Designing a minibinder for a nucleotidyltransferase domain

A protein surface that mixes oily side chains with charged ones poses an awkward problem: a binder has to cover the hydrocarbon without cutting the charges off from water or a polar partner. The site here, on a polymerase beta nucleotidyltransferase domain-containing protein from Bacteroidota, spreads that mixture over helices and a neighbouring strand. Every structure and binding effect below is computed, not measured.

The target sequence: MNKNLNVGLSSCDLESIVKIIKQCSKVNEVILFGSRAKGTFSNGSDIDIALKGENILLNDVLDLSIELEGLNLPYKFDLIIFNRIKEKALIEHISRVGISL

The starting minibinder, 69 residues long: SKYSRKELYLLYYIRYGEKNGKITDDPKIIEIFENSFSISEAAEELMKIFNEEEIDKYSKLFEEFLKKQ

In silico complex, binder last:
């Protein structure tokens, strides 16, 4: 992971987030997208993450979301399963500006 | 709680359905869980098919589940 990312998150916070998510063996790639990936974020912007992998279920997303809340960071997480996205514009946004963590 | 009522309802269905061994045979619910790309999307779809009384019931059940953790 590139520790010098300018996405409005400390290196420490970013490493903690990625460490939790990668404990899920179904997840192959953790992609930051949205305002933080575009550089248009504010202090209160959500952390938008797309998960790529095999057989990722909503229960996996729930478990990860609960663990991430346990970090007690002042951010809201939005985790999505990339392979399930049907909206073409969202797929293209993630492909164009997404940052692999 | 950091979750809205409809997200709590959805979390109950995701969490309790899998862990309590209960199997829903409602094809609308199965389709929502299998096709939604996020918890928020699934919650939105579930809100279209449940009335407020059902949503309140499941939200309370999930809150009870969290207290037992």
């Amino acid at each position: 992971m590139n520790k010098n990312l300018n996405v409005g998150l400390s290196s420490c916070d970013l490493e903690s987030i990625v460490k939790i998510i990668k404990q899920c063996s179904k997840v192959n790639e953790v992609i930051l997208f949205g305002s933080r990936a575009k550089g248009t974020f504010s202090n209160g912007s959500d952390i938008d993450i797309a998960l790529k992998g095999e057989n990722i279920l909503l229960n996996d997303v729930l478990d990860l979301s609960i663990e991430l809340e346990g970090l007690n960071l002042p951010y809201k997480f939005d985790l999505i399963i990339f392979n399930r996205i049907k909206e073409k514009a969202l797929i293209e946004h993630i492909s164009r500006v997404g940052i692999s963590l | 709680s950091k979750y809205s009522r409809k997200e709590l309802y959805l979390l109950y269905y995701i969490r309790y359905g899998e862990k309590n061994g209960k199997i829903t045979d409602d094809p609308k619910i199965i389709e929502i869980f299998e096709n939604s790309f996020s918890i928020s999307e699934a919650a939105e779809e579930l809100m279209k098919i449940f009335n407020e009384e059902e949503i309140d019931k499941y939200s309370k059940l999930f809150e009870e589940f969290l207290k037992k953790q």

At the outset, binder residues R15, F33 and I39 rest on the target helix bearing L58, V61 and L62. The end of the binder's second helix and the following loop meet target I80, I81, R84 and I85. A script chooses the swaps, and each variant is built on, and compared with, the best design so far, the incumbent.

The first variant, Y12S+I14V, changes two residues in the binder's first helix, neither in steady contact with the target. The modelled interaction gets stronger, and both swaps carry forward. S12 only grazes target L62 and I66, and V14 stays out of the interface, but the binder's F62, in its fourth helix, now settles against target I66. Removing the bulky tyrosine may let the surfaces fit more closely, though the swaps are not tested apart.

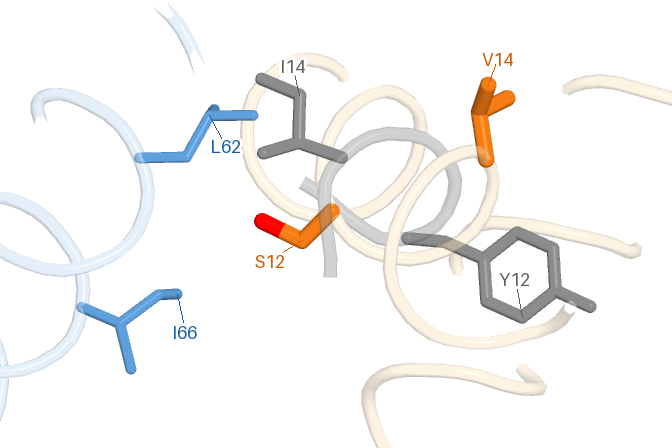
Y12S+I14V near target L62 and I66, with the old binder laid onto the new pose, old side chains gray, new ones orange and target residues blue. Here and below, any dashes link polar atoms that lie close in one sampled model; the text goes by what most predictions agree on, which may be fewer bonds.

L8I+L11Y replaces two first-helix leucines: L8 lies against target I66 and E69, and L11 against target L62. This weakens the modelled interaction, so the incumbent stays. Y11 still reaches L62, but I8 has no steady partner. Binder Y16 also loses a hydrogen bond to target D63, and binder F62 leaves target I66. Isoleucine branches closer to the backbone than leucine, which may spoil the fit.

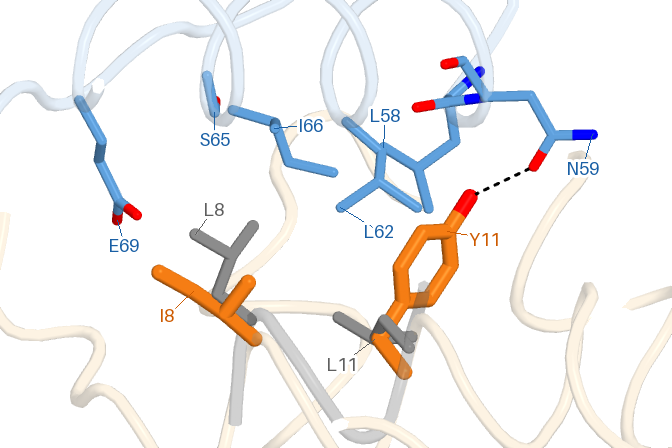
L8I+L11Y opposite target L62, I66, E69 and their neighbours.

In E34A+F37L, the second-helix glutamate being replaced hydrogen-bonds to target R84 through its backbone. The loop phenylalanine touches target I80, R84 and I85 and pairs backbone to backbone with I81. The modelled interaction is about the same, and the swaps are not kept. L37 loses I85, but the hydrogen bonds survive, plausibly because they need no particular side chain.

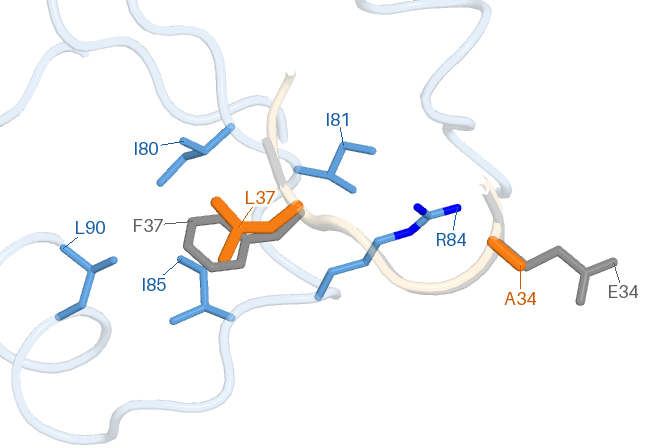
E34A+F37L with target I80, I81, R84, I85 and L90.

L10F+E34D enlarges a first-helix residue with no steady target contact and shortens the glutamate whose backbone bonds to target R84. The result is a stronger modelled interaction and a new incumbent. F10 remains outside the interface, D34 keeps the backbone bond, and binder Y3 gains a hydrogen bond to target S65. A subtle shift in seating is possible, but the contacts do not show which swap matters.

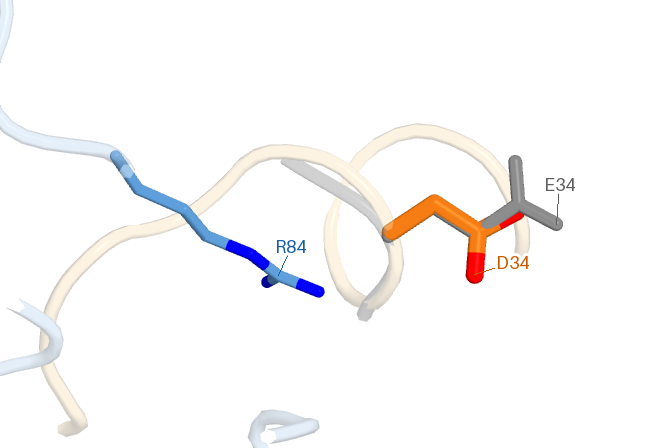
E34D beside target R84.

L11V+D25K trims the leucine on target L62 and reverses the charge of a loop residue with no steady partner. The modelled interaction holds level, and the incumbent stands. V11 still meets L62, while binder Y16 picks up target N59 and L62. A smaller hydrophobic side chain appears sufficient at position 11.

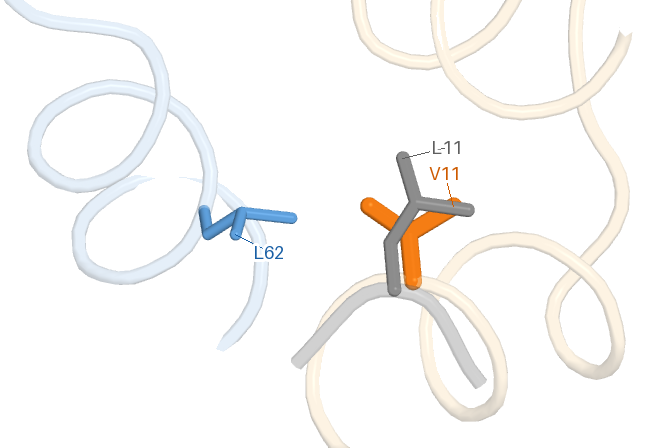
L11V beside target L62.

L11Y+I39L alters the same leucine along with the third-helix isoleucine that covers target V61 and L62. Here the modelled interaction gets weaker. Y11 retains L62, and L39 adds target L58 to the old contacts, so lost contact is no explanation. Both variants with Y11 fall behind, hinting that the ring fits poorly, although each includes another swap.

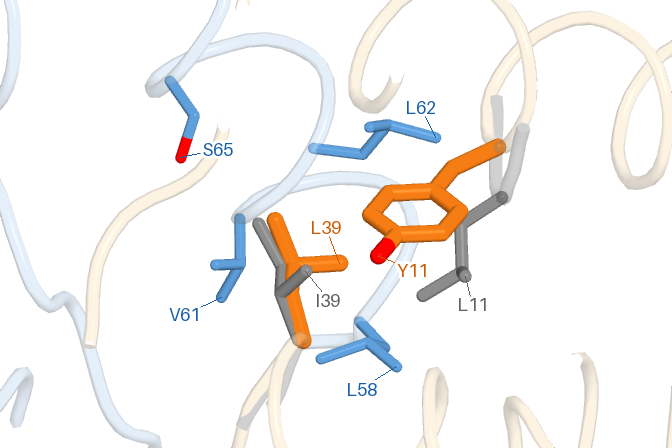
L11Y+I39L with target L58, V61, L62 and S65.

Y9G+A42I involves two marginal contacts: first-helix Y9 brushes target E69, and third-helix A42 brushes target L58. The modelled interaction becomes far weaker. No reliable bound arrangement emerges, leaving no new contacts to read. Glycine may destabilize its helix, or isoleucine may crowd a space suited to alanine.

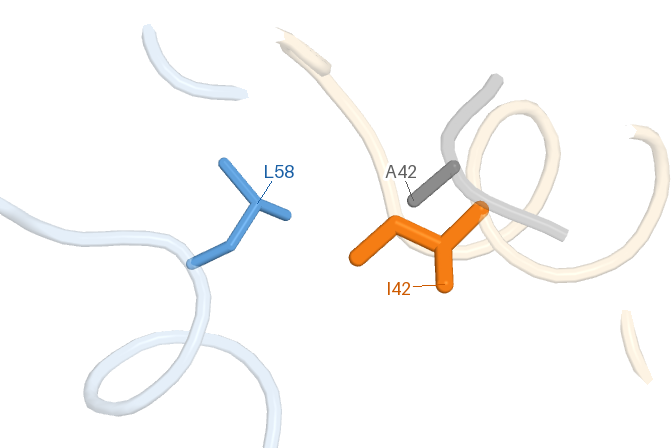
A42I beside target L58.

K2R+I39D changes the lysine near the binder's N-terminus, which forms a salt bridge with target D46, and the isoleucine on target V61 and L62. A much weaker modelled interaction follows. R2 keeps the bridge but sits near the like charge of target K76. D39 stays on L62 and hydrogen-bonds to target S65 but loses V61, and binder F37 slips off target I85. Pulling a carboxylate out of water onto an oily patch is probably costly, and repulsion may add to it.

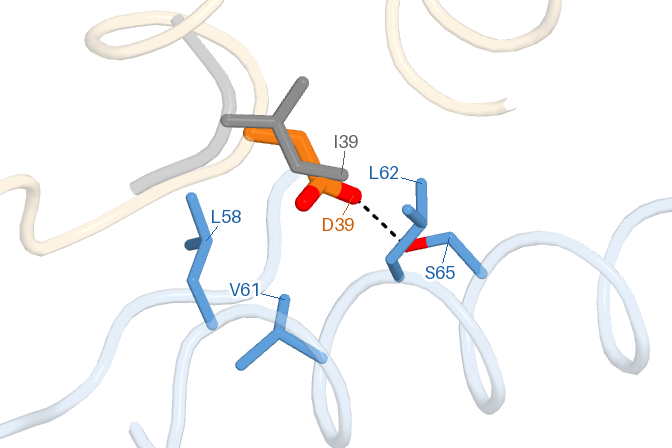
I39D with target L58, V61, L62 and S65.

L8R+I49D puts charges in place of L8, which now spans target L62, S65, I66 and E69, and third-helix I49, which has no steady target contact. The modelled interaction weakens sharply. Neither new residue engages the target, and the links from binder K2 to target D46 and binder Y3 to target S65 vanish. Losing the leucine may unseat this end of the binder, while D49 could disturb the fold.

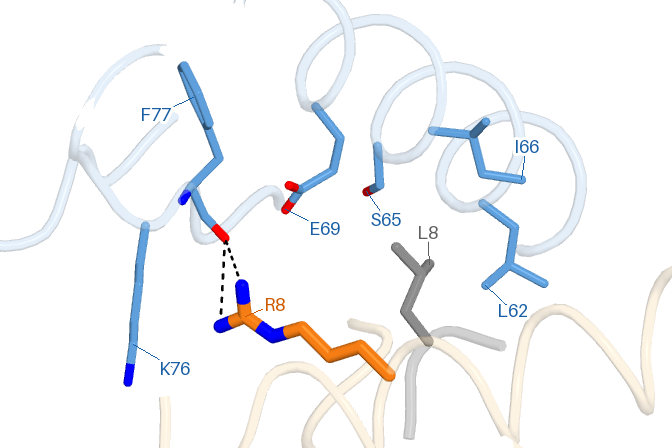
L8R with target L62, S65, I66, E69, K76 and F77.

S12F+N35R enlarges the serine that grazes target L62 and I66 and a second-helix asparagine that grazes target R84. The modelled interaction comes out weaker. R35 remains marginal, while F12 presses on L62 and I66 and binder F62 loses its hold on I66. That contact is also missing with the original tyrosine, suggesting that a ring at position 12 gets in the way.

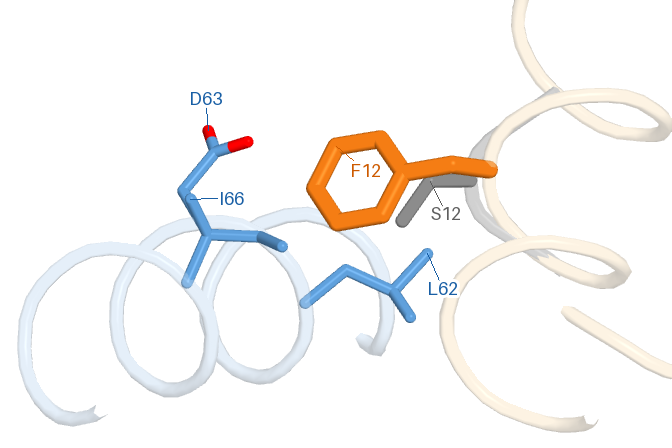
S12F opposite target L62, D63 and I66.

F33G+S36A removes the second-helix ring resting on target L58 and a nearby loop hydroxyl; both old residues bond to target R84 through their backbones. The pair weakens the modelled interaction. Those bonds persist, but G33 cannot reach L58, which binder A42 now contacts. Alanine is probably an incomplete substitute for the ring, and glycine may also loosen the helix.

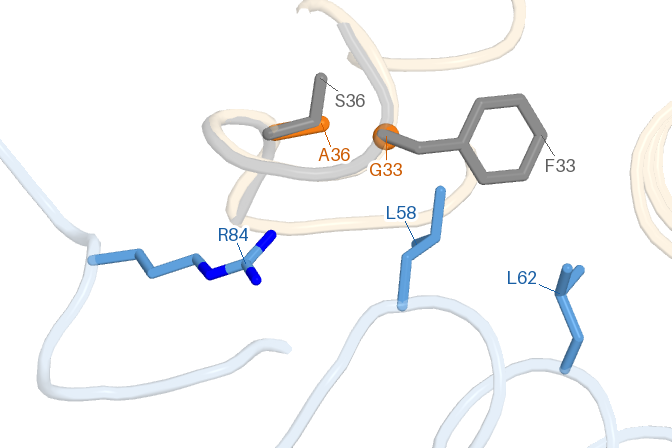
F33G+S36A with target L58, L62 and R84.

L8F+F37I changes the leucine on the target helix and the loop ring that now touches target I80, R84, I85 and L90. The modelled interaction is far weaker. F8 loses target E69, and I37 keeps its backbone bond but gives up I80 and L90. Binder K2 and Y3 release target D46 and S65, although binder S1 and Y16 find new contacts. Both swaps preserve hydrophobicity, so shape is the likely problem.

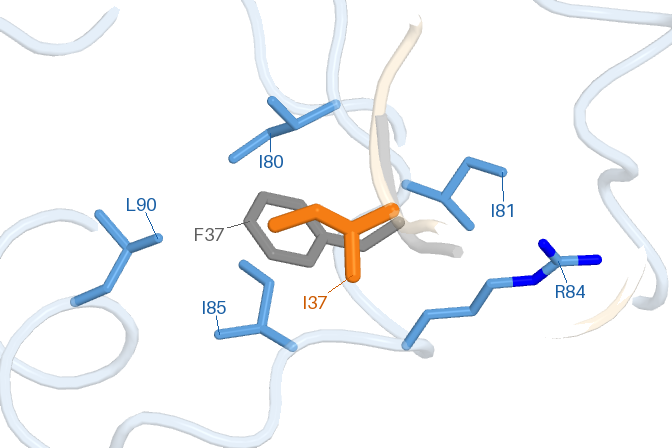
F37I with target I80, I81, R84, I85 and L90.

F33I+D34S replaces the ring on target L58 and the adjacent aspartate, both backbone partners of target R84. This greatly weakens the modelled interaction. Yet I33 still touches L58 and both hydrogen bonds remain, so the contacts do not explain the drop.

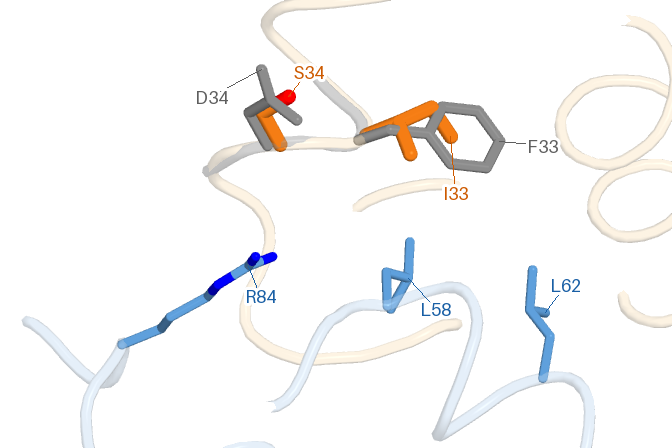
F33I+D34S with target L58, L62 and R84.

Y3Q+S12T changes the N-terminal loop tyrosine, which hydrogen-bonds to target S65 and the backbone of target F77, and the serine beside target L62 and I66. There is little change in the modelled interaction, and neither swap is kept. Q3 makes both bonds and lies against target F77 and D78, while T12 remains a light contact. Binder Y9 gains target E69, but binder K2 loses its salt bridge, so gains and losses may cancel.

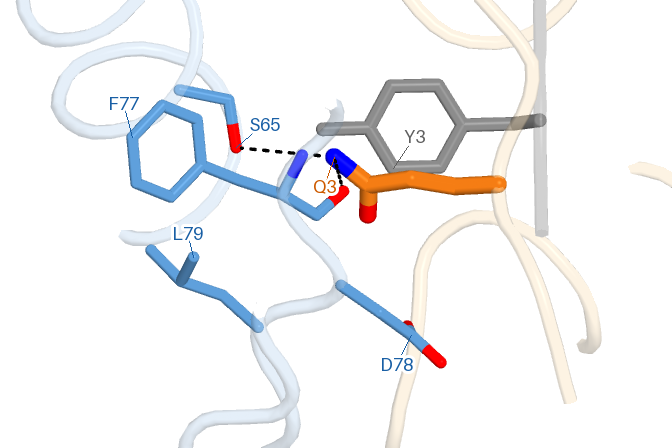
Y3Q with target S65, F77, D78 and L79.

F33V+N35Y exchanges the ring on target L58 and the asparagine that brushes target R84. The modelled interaction ends up much weaker. V33 touches L58 but loses its backbone bond to R84, and Y35 has no steady partner. Variants with valine or isoleucine at position 33 fare worse than the glycine one, so branching next to the backbone may matter beyond lost bulk, though the accompanying swaps cloud the comparison.

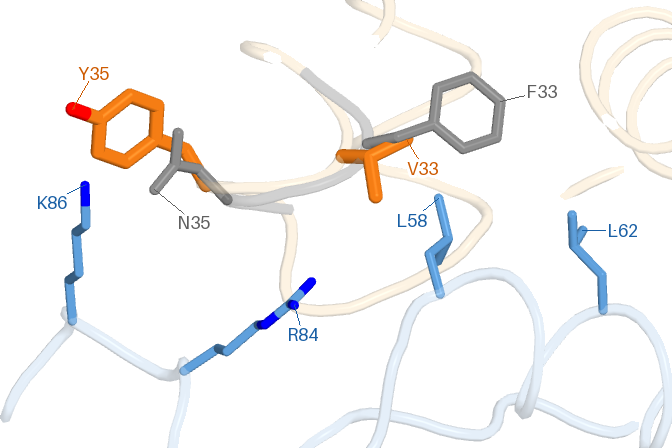
F33V+N35Y with target L58, L62, R84 and K86.

L8R+R15K changes the leucine spanning target L62, S65, I66 and E69 and a first-helix arginine now resting on target N59. The modelled interaction weakens by a wide margin. K15 keeps N59. R8 touches S65 and forms a salt bridge with E69 but abandons L62 and I66, and binder K2 loses target D46. The new charge pair apparently cannot repay those losses.

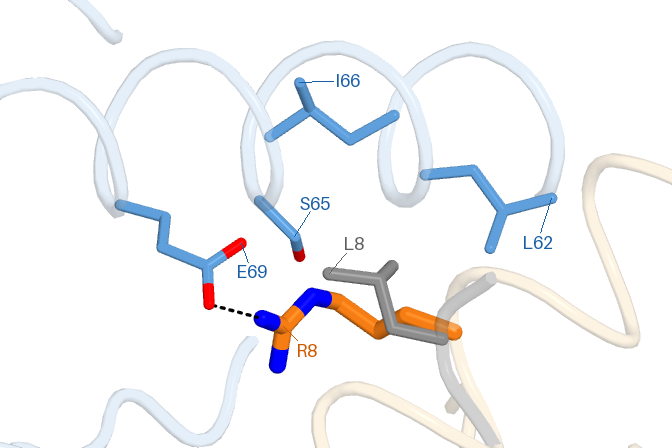
L8R opposite target L62, S65, I66 and E69.

S1R+R5S alters the terminal serine, which skims target D78, and the first-helix arginine salt-bridged to target E69. The modelled interaction is essentially unchanged, leaving the incumbent in place. R1 stays peripheral, S5 hydrogen-bonds to E69, and binder Y9 moves against that glutamate too. These contacts may stand in for the bridge.

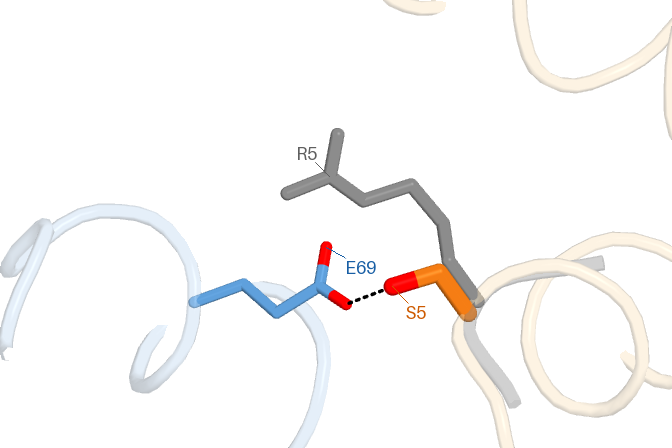
R5S beside target E69.

F37I+I39E replaces the ring on target I80, R84, I85 and L90 and the isoleucine on target V61 and L62. The outcome is a weaker modelled interaction. I37 again loses I80 and L90, and binder Y3 loses its bond to target F77. E39 keeps V61 and L62 while hydrogen-bonding to target S65. Glutamate's extra carbon may let it cover the patch while holding its charge farther out, which would fit a milder setback than in the aspartate variant.

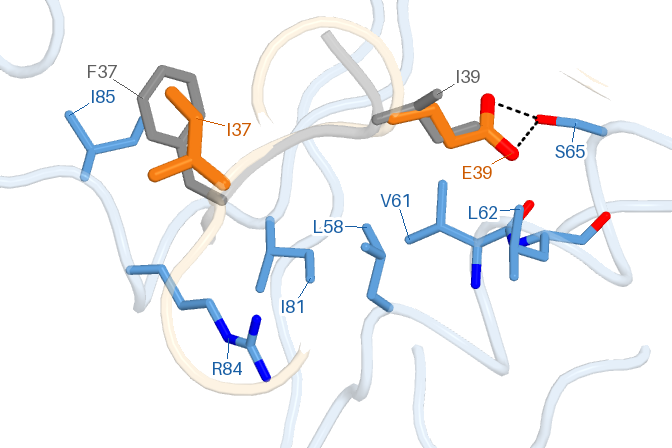
F37I+I39E with target residues including V61, L62, S65, R84 and I85.

L8A+F37Y shrinks the leucine spanning target L62, S65, I66 and E69 and adds a hydroxyl to the ring by target I80. The modelled interaction gets far weaker. Y37 retains all the phenylalanine's contacts and adds target E87, whereas A8 scarcely reaches L62. The missing leucine is the likelier cause, though a cost from the hydroxyl cannot be excluded.

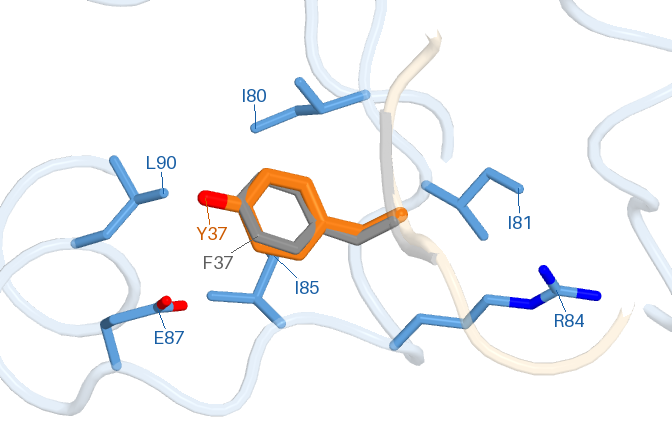
F37Y with target I80, I81, R84, I85, E87 and L90.

The best design overall carries L10F+Y12S+I14V+E34D, and its modelled interaction is far stronger than the starting design's, with a confidently predicted interface.

Its sequence: SKYSRKELYFLSYVRYGEKNGKITDDPKIIEIFDNSFSISEAAEELMKIFNEEEIDKYSKLFEEFLKKQ

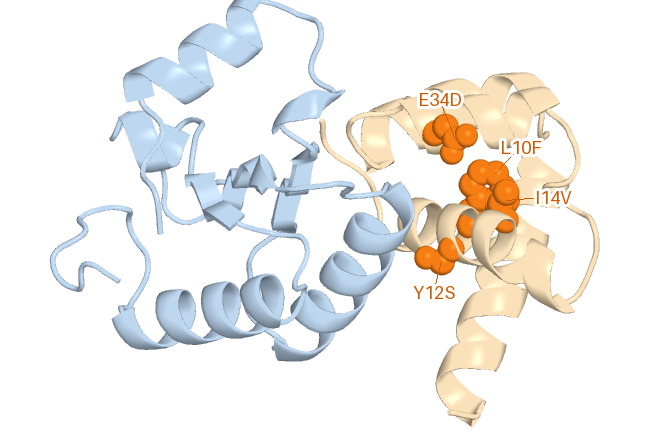
The final complex, with the target pale blue, the binder pale orange and side chains that differ from the start as orange spheres.

The predictions favor closely fitted hydrophobic cover for the target helix: leucine at binder position 8 over target L62 and I66, phenylalanine at 33 on target L58, and isoleucine at 39 on target V61 and L62. Binder position 11 accepts leucine or valine. Position 37 suits phenylalanine or leucine, reaching target I80 while its backbone pairs with I81. A small residue at 12 appears to leave room for binder F62 to meet target I66.

Around this core, the predictions favor binder backbone bonds from positions 33, 34 and 36 to target R84, a lysine at 2 near target D46, and hydrogen-bonding side chains at 3 and 5, where there is some latitude. Because the swaps come in pairs, individual preferences remain inferences. The pattern argues against charge at 8 or 39, a shrunken or reshaped side chain at 8 or 33, isoleucine at 37, and aromatic rings at 11 or 12.